Mutations in a minibinder against Azoarcus barstar

The target is barstar, the inhibitor of the ribonuclease barnase, from Azoarcus.

Target sequence: MTDPILSAAHNGIHPEGDPLPPPAQCRAAGLSAFTVDLEGCVDKPGLLARLAGTLDFPDWFGHNWDALADCLGDLSWLAAEGYLIVLSRSRQLRSADPSSWETLLEILAEAAELWREHGTPFHVFLTAAEA

Starting binder sequence: SGETFAEYAARAYEETKAALEAMIARRKKRQEKYYQKALKKHGGNEALITDEELDKLESSGDEEYRKFFNHRYNLALRRAL

Predicted starting complex, target first:
Amino acid sequence: MTDPILSAAHNGIHPEGDPLPPPAQCRAAGLSAFTVDLEGCVDKPGLLARLAGTLDFPDWFGHNWDALADCLGDLSWLAAEGYLIVLSRSRQLRSADPSSWETLLEILAEAAELWREHGTPFHVFLTAAEA
Amino acid sequence: SGETFAEYAARAYEETKAALEAMIARRKKRQEKYYQKALKKHGGNEALITDEELDKLESSGDEEYRKFFNHRYNLALRRAL
């Protein structure tokens, strides 16, 4: 049985500080895991670049919020049975550009719901260890 | 008993077309949501919508749609080979 917390039914953004699933648990659930390291990131262009680099966004990525939502709802170039995204070291972004941080979370929640409707796990974790 | 390459390619084409149509529909719905949220924040006065709020409405044109289709369709074809 698939771990209920990592099933598509529980897709979403997990509370900040929730422990990251161990790699063995991710593999057992069929999840491909990606860590988006936001150290030094302070604005929307930097944020979009970090996401594009970590998730290998294709050439059609238009570097705007709509394009981000489309990439996260597609992910066909990262074929997997499910997705796990870790946002790490976000303190500078949240301080410098809280609007972009809020928009990112809205888009991730929308992607999680889209994938839930398709029965595909999509989970976001926020690391607590900023210091 | 498997699907021929031609049959697979035709199905992949239609699936890619459907994916593009869904992408466009989701973009329109998201843009409408952001616009209505901004409009409501300003009491229905469109002239007060800020550049930051308009930034959430930024979108790409037909060239992005063409690139999306080609990338996704070619990826599907390569997986058959």
């Amino acid at each position: 049985m698939t771990d209920p917390i990592l099933s598509a039914a529980h897709n979403g953004i997990h509370p900040e500080g929730d422990p990251l699933p161990p790699p063995a648990q991710c593999r057992a659930a069929g999840l491909s895991a990606f860590t988006v390291d936001l150290e030094g990131c302070v604005d929307k262009p930097g944020l979009l670049a970090r996401l594009a680099g970590t998730l290998d966004f294709p050439d059609w990525f238009g570097h705007n919020w709509d394009a981000l939502a489309d990439c996260l709802g597609d992910l066909s170039w990262l074929a997997a049975e499910g997705y796990l995204i870790v946002l790490s070291r976000s303190r500078q972004l949240r301080s410098a550009d809280p609007s972009s941080w809020e928009t990112l979370l809205e888009i991730l929640a929308e992607a999680a719901e889209l994938w839930r409707e398709h029965g595909t796990p999509f989970h976001v974790f926020l690391t607590a260890a900023e210091a | 008993s498997g699907e021929t390459f031609a049959e697979y390619a035709a199905r992949a084409y239609e699936e890619t077309k459907a994916a593009l149509e869904a992408m466009i529909a989701r973009r329109k719905k998201r843009q409408e949501k952001y616009y209505q949220k901004a409009l409501k924040k300003h009491g229905g006065n469109e002239a007060l919508i800020t550049d930051e709020e308009l930034d959430k409405l930024e979108s790409s044109g037909d060239e992005e749609y063409r690139k999306f289709f080609n990338h996704r369709y070619n990826l599907a074809l390569r997986r058959a080979l």

All structures and outcomes here are computational, so each verdict rests on a prediction and not on an assay.

For binding to the target, the first mutation, E52M, is predicted to be neutral. Glu52, in the binder's loop, hydrogen bonds to the target's Ser99, and methionine simply rests against that serine. The hydrogen bond appears dispensable. The starting design remains the baseline, the best design so far, from which each mutant is made.

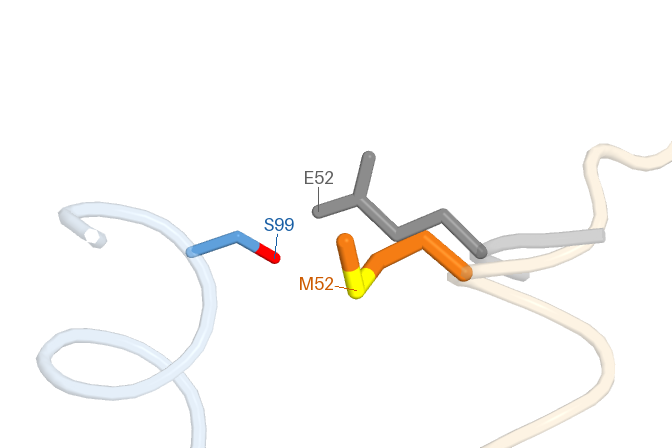
E52M beside target Ser99, with the old side chain in gray, the new one in orange and target residues in blue. Only one of the repeated predictions is pictured each time, with dashes for its possible hydrogen bonds; the text goes by what most predictions agree on, which may be fewer bonds.

If F68E is made, binding is likely to be poorer. Phe68, on the binder's second helix, lies against the target's Trp60. Glutamate still reaches that ring but brings a negative charge close to the target's Asp70 and Asp74. Repulsion probably contributes to the loss, along with weaker packing nearby, and a new salt bridge from binder Lys37 to target Glu102 does not compensate.

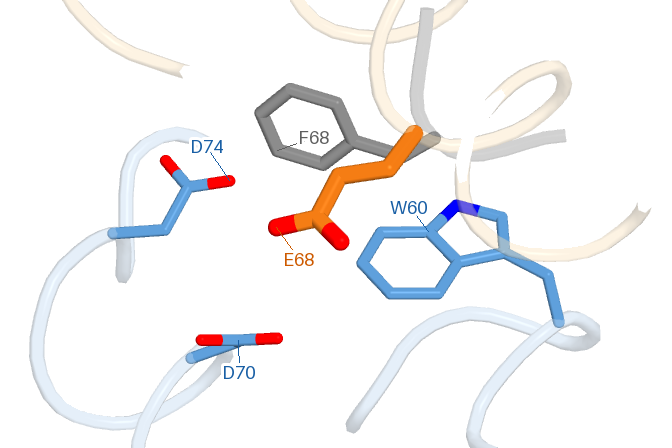
F68E with target Trp60, Asp70 and Asp74.

Predicted affinity for the D55S mutant stays about the same. Asp55, in the binder's loop, forms a salt bridge with the target's Lys44, whereas serine only grazes Lys44 and Trp65. The hydrogen bond from binder Ser59 to target Asp66 also goes. Neither interaction seems essential in this design.

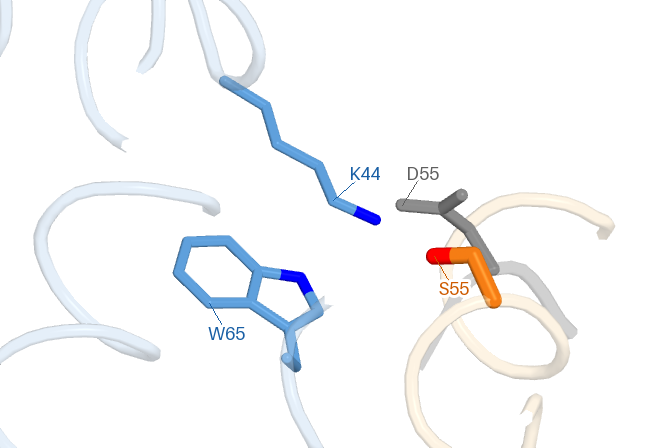
D55S with target Lys44 and Trp65.

Carrying R27L, the binder is expected to attach far less firmly. Arg27, on the first helix, lies against the target's Asp66 and Asp70 and forms a salt bridge with the latter. The mutant yields no reliable model of the complex. A plausible reason is that leucine offers these carboxylates neither charge nor hydrogen bonds.

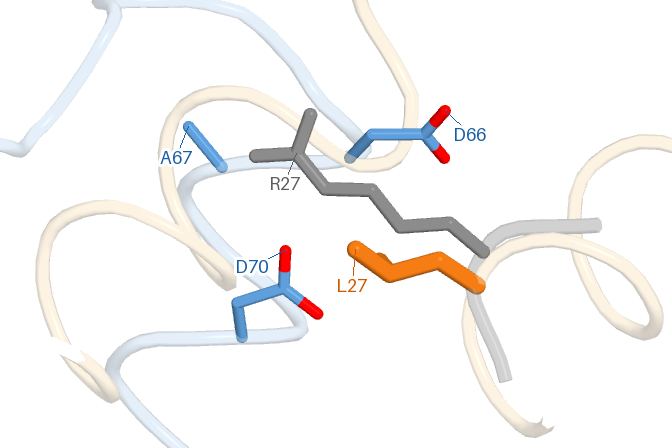
R27L laid onto the earlier design's pose, with target Asp66, Ala67 and Asp70.

The R26K mutant comes out far behind the baseline in the prediction. Arg26, also on the first helix, rests against the target's Leu114, and with lysine there the binder cannot be placed with confidence. Positive charge alone is evidently insufficient. Arginine's reach or its flat guanidinium group may matter, although the original contact does not explain so large an effect.

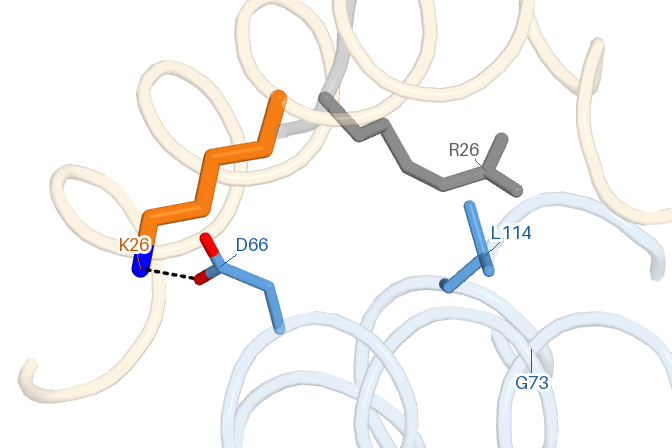
R26K with target Asp66, Gly73 and Leu114.

R72A has no appreciable effect on predicted binding. Arg72, on the second helix, pairs with the target's Asp74, while alanine makes no lasting contact. Elsewhere, binder Arg26 trades its contact with target Leu114 for a salt bridge to Asp70, and binder Tyr34 gains a hydrogen bond to target Glu110. These adjustments may offset the lost pair.

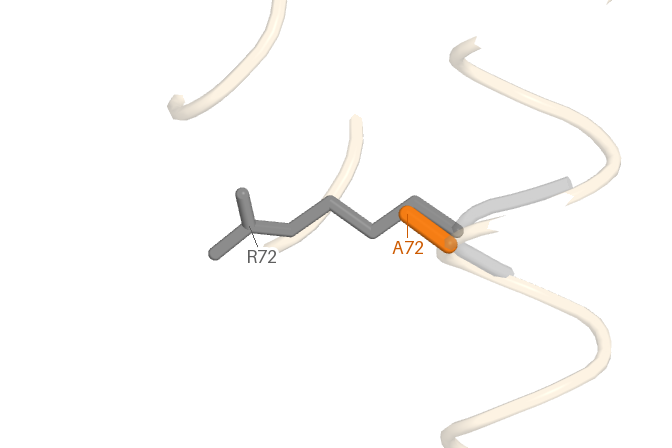
R72A, with the old binder laid onto the new pose and no target residue close enough to be drawn.

D55Q is neutral for modelled binding. Glutamine gives up the loop's salt bridge from Asp55 and only brushes the target's Lys44, and binder Ser59 again loses its bond to target Asp66. Two uncharged replacements of different lengths now suggest that the starting design does not depend on this charge.

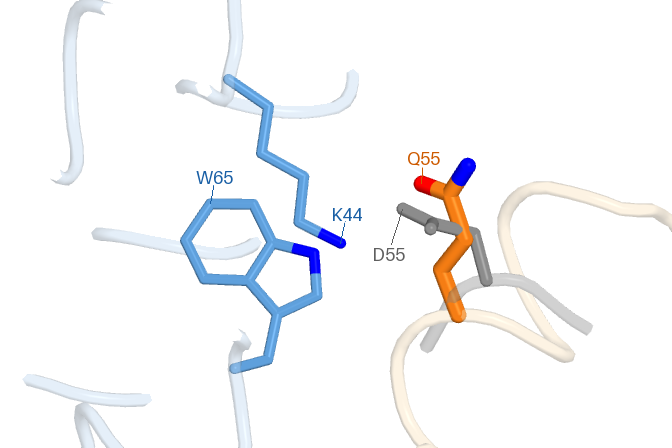
D55Q with target Lys44 and Trp65.

With K33E, binding is likely to be much poorer. Lys33, on the first helix, forms a salt bridge with the target's Glu110, and the mutant has no dependable bound arrangement. Reversing the charge presumably turns attraction into repulsion, though this mutant cannot separate the cost of losing lysine from that of adding glutamate.

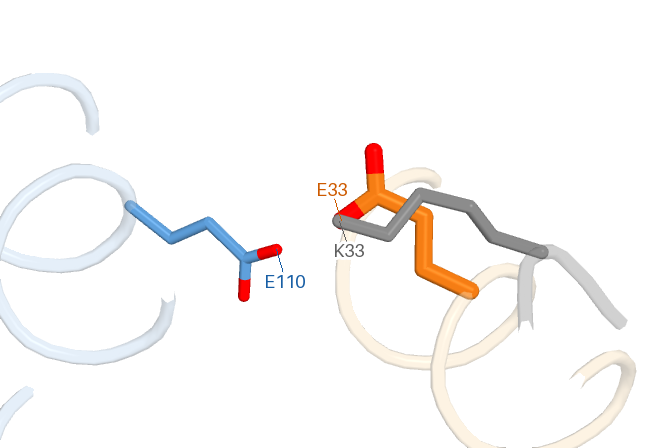
K33E laid onto the earlier design's pose, with target Glu110.

Predicted affinity for the E64Q mutant goes up. Glu64, on the second helix, lies against the target's Trp60 but holds its negative charge near Asp70. Glutamine is similar in size and uncharged, and it touches Trp60 and Gly62 only lightly. The gain probably comes from relieving repulsion, since it arrives despite lighter contact and the loss of the bond from binder Ser59 to target Asp66. E64Q is the first mutation carried into the baseline.

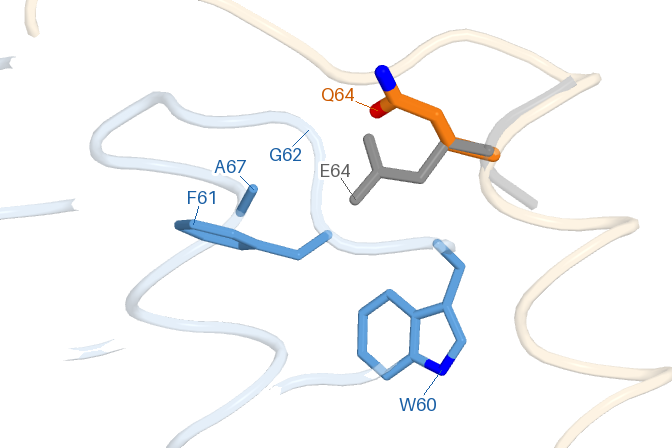
E64Q with target Trp60, Phe61, Gly62 and Ala67.

Carrying E58D, the binder should attach about as firmly as before. In the current baseline, loop residue Glu58 rests on the target's Asn64. The shorter aspartate makes only glancing contact with Asn64 and Asp66, which suggests that this packing contributes little.

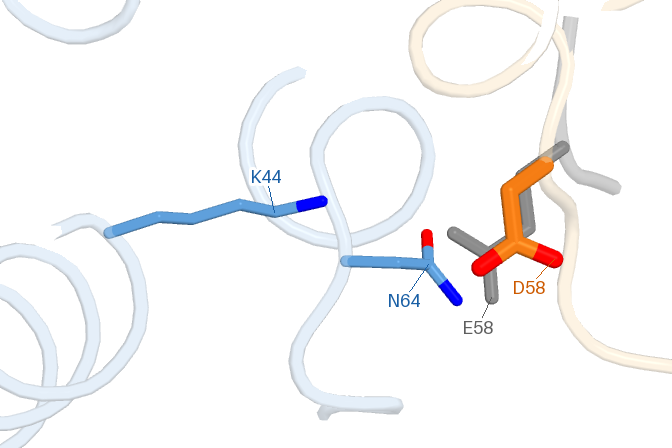
E58D with target Lys44 and Asn64.

R26I is predicted to fall far behind the baseline. Isoleucine packs against the target's Leu114 just as Arg26 does, so the contacts do not explain the drop. With lysine also doing badly, neither charge nor hydrophobic contact alone seems to replace arginine. Its combination of length, charge and hydrogen bond donors may be what counts.

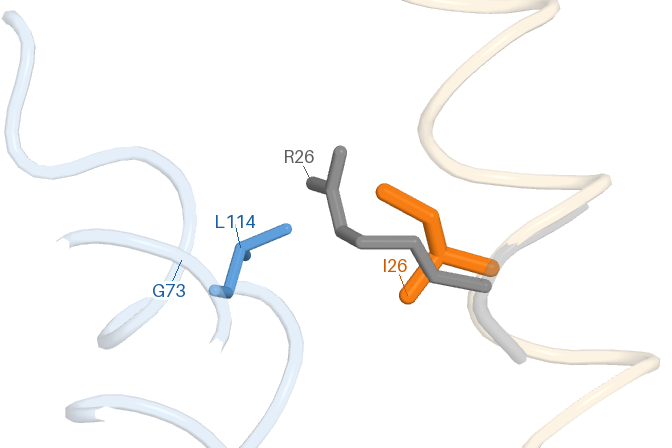
R26I with target Gly73 and Leu114.

K56M leaves predicted binding essentially unchanged. Lys56, in the binder's loop, lies on the target's Thr103 and forms a salt bridge with Glu106. Methionine keeps the Thr103 contact and adds one with Trp65, so nonpolar packing may make up for the lost charge pair.

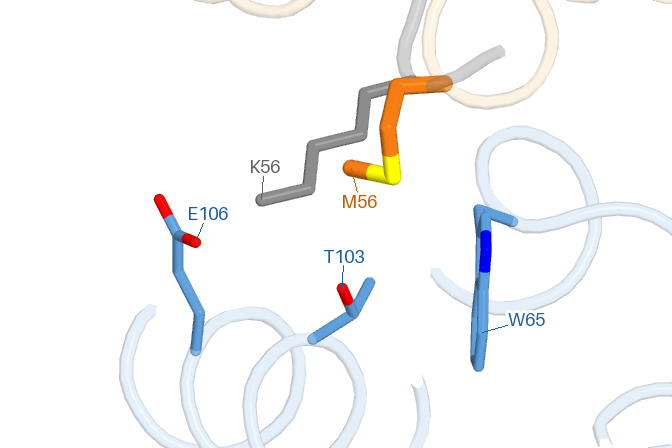
K56M with target Trp65, Thr103 and Glu106.

For binding to the target, L75Y is predicted to be detrimental. Leu75, on the second helix, sits against the target's Ser76 and Trp77. Tyrosine loses Trp77 and scarcely reaches Ser76. The larger, rigid ring apparently cannot settle where the branched aliphatic side chain fits.

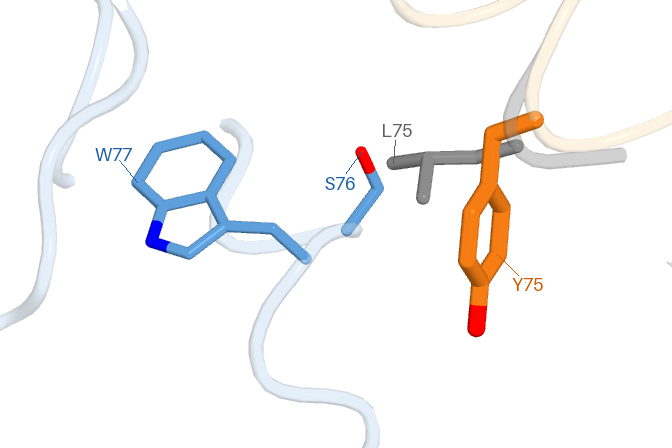
L75Y with target Ser76 and Trp77.

If H71F is made, binding is likely to be comparable. His71, on the second helix, packs against the target's Pro58, Trp60 and Trp77, and phenylalanine keeps all of these, suggesting that either ring suits the site. Around target Asp66, a backbone hydrogen bond from binder Ser60 appears and the bond from Gln31 goes. Binder Arg27 also loses its salt bridge to target Asp70.

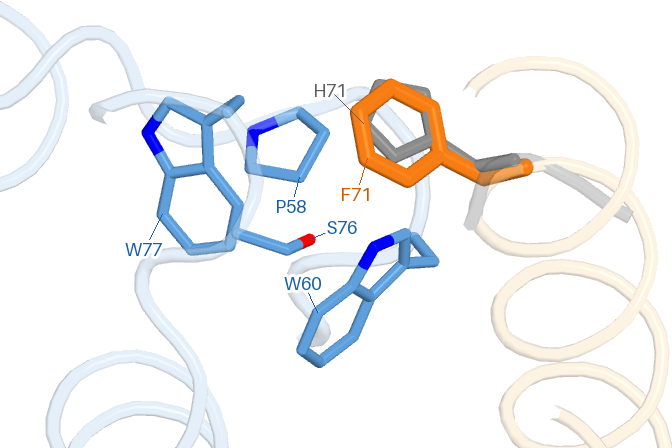
H71F with target Pro58, Trp60, Ser76 and Trp77.

Computed affinity for the E58N mutant stays about the same. Like aspartate, asparagine replaces the packing of Glu58 on the target's Asn64 with faint contacts to Asn64 and Asp66. Neither length nor charge seems to matter much at this loop position.

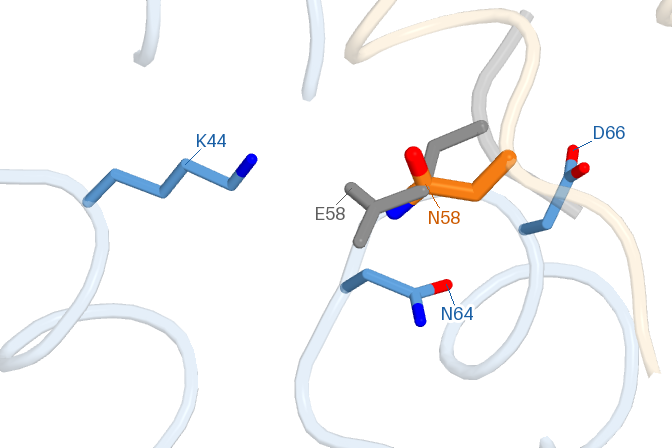
E58N with target Lys44, Asn64 and Asp66.

Carrying R27P, the binder is expected to hold the target far less firmly. In this baseline, Arg27 forms salt bridges with both Asp66 and Asp70 of the target, and the mutant gives no trustworthy complex. Proline may disturb the first helix, but leucine also causes a large loss, so the missing arginine is the simpler explanation.

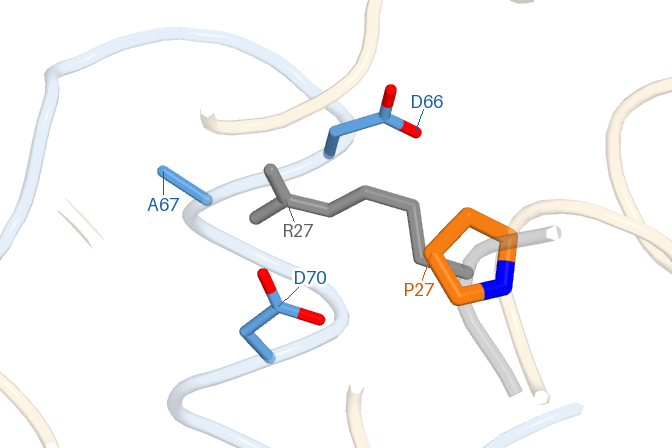
R27P laid onto the earlier design's pose, with target Asp66, Ala67 and Asp70.

The Y34R mutant comes out ahead of the baseline in the prediction. Tyr34, on the first helix, hydrogen bonds to the target's Glu110, whereas arginine forms a salt bridge with Asp66. The loop shifts its contacts too: binder Asp55 engages target Asn64 and Trp65, while Glu52 releases target Ser99 and Lys56 releases Thr103 and Glu106. Another positive charge facing this acidic surface is a likely source of the gain, perhaps helped by the new loop contacts. Y34R joins E64Q in the baseline.

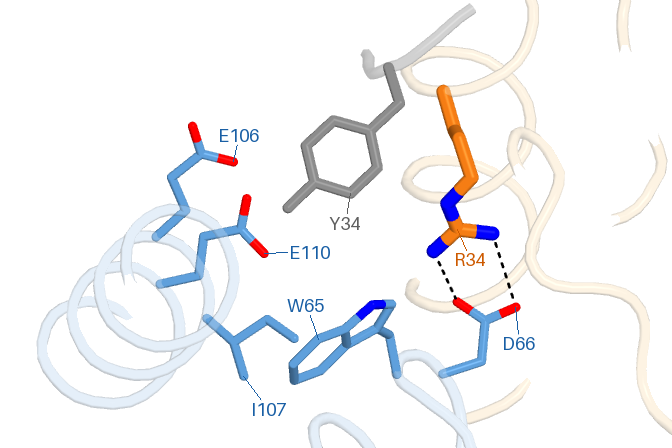
Y34R with target Trp65, Asp66, Glu106, Ile107 and Glu110.

L57S improves predicted binding. Leu57, in the binder's loop, rests on the target's Asn64. Serine keeps that contact and adds a hydrogen bond to the backbone of Gly62. Binder Asp55 gains a hydrogen bond to target Asn64, and binder Gln64 moves from target Trp60 to Gly62. A small polar side chain seems better matched than leucine to this polar target loop. L57S is added to the baseline.

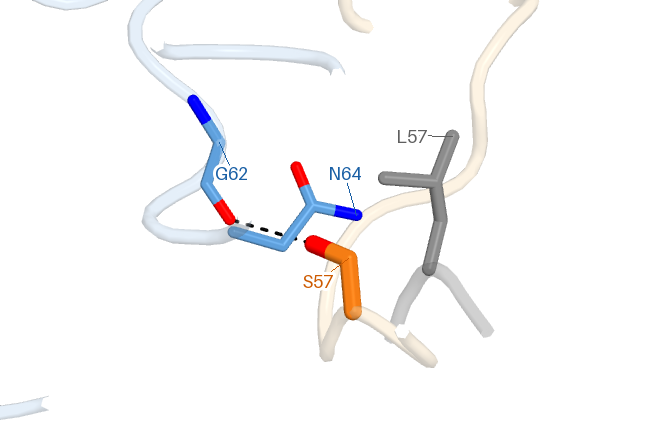
L57S with target Gly62 and Asn64.

R27H is strongly detrimental to modelled binding. Histidine preserves the first-helix contact of Arg27 with the target's Asp66 but loses the salt bridge to Asp70. The binder's loop also loses the pairing of Glu52 with target Lys44 and the hydrogen bonds from Asp55 to target Asn64. Histidine is shorter and mostly uncharged, so all three replacements point to a need for a long, positive side chain, even though H71F tolerates the loss of that particular salt bridge.

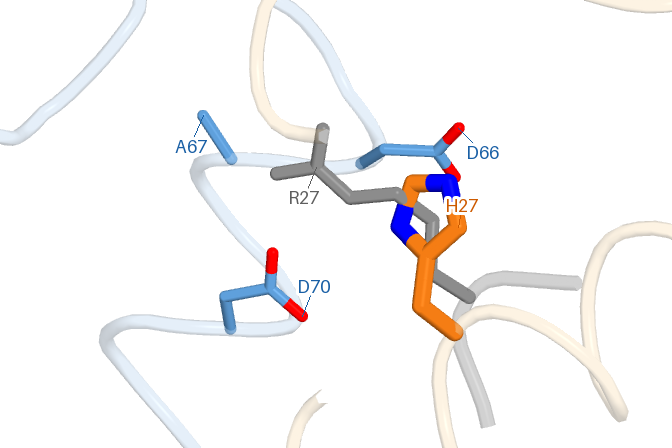
R27H with target Asp66, Ala67 and Asp70.

The best design overall carries Y34R, L57S and E64Q. It is predicted to bind far better than the starting design, and its interface is modelled with confidence.

Final binder sequence: SGETFAEYAARAYEETKAALEAMIARRKKRQEKRYQKALKKHGGNEALITDEELDKSESSGDEQYRKFFNHRYNLALRRAL

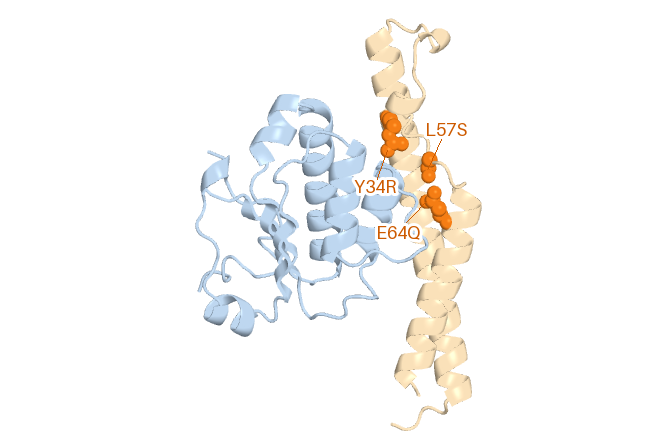
The final complex, with the target in pale blue, the binder in pale orange and the side chains that differ from the start as orange spheres.

The predictions favor a positively charged first helix facing the target's acidic surface around Asp66 and Asp70. Binder Arg27, Arg30 and Arg34 form the salt bridges there, with Gln31 adding a hydrogen bond, although Arg30 and Gln31 are untested by mutation. Arg26 and Arg27 are the positions to leave alone, since every replacement tried, even lysine at position 26, brings a large predicted loss.

On the second helix, the predictions favor ring and aliphatic side chains against the target's Pro58, Trp60 and Trp77: phenylalanine at binder position 68, histidine or phenylalanine at 71, and leucine over tyrosine at 75. In the loop, they favor a small hydrogen-bonding residue at 57, next to target Gly62 and Asn64. Binder positions 52, 55, 56, 58 and 72 accept the changes tried, but Asp55 acquires a network of hydrogen bonds only after its tests and may be less tolerant in the final design.

The main thing to avoid is negative charge near the target's carboxylates. Glutamate at binder position 33, 64 or 68 is predicted to bind worse than lysine, glutamine or phenylalanine, respectively.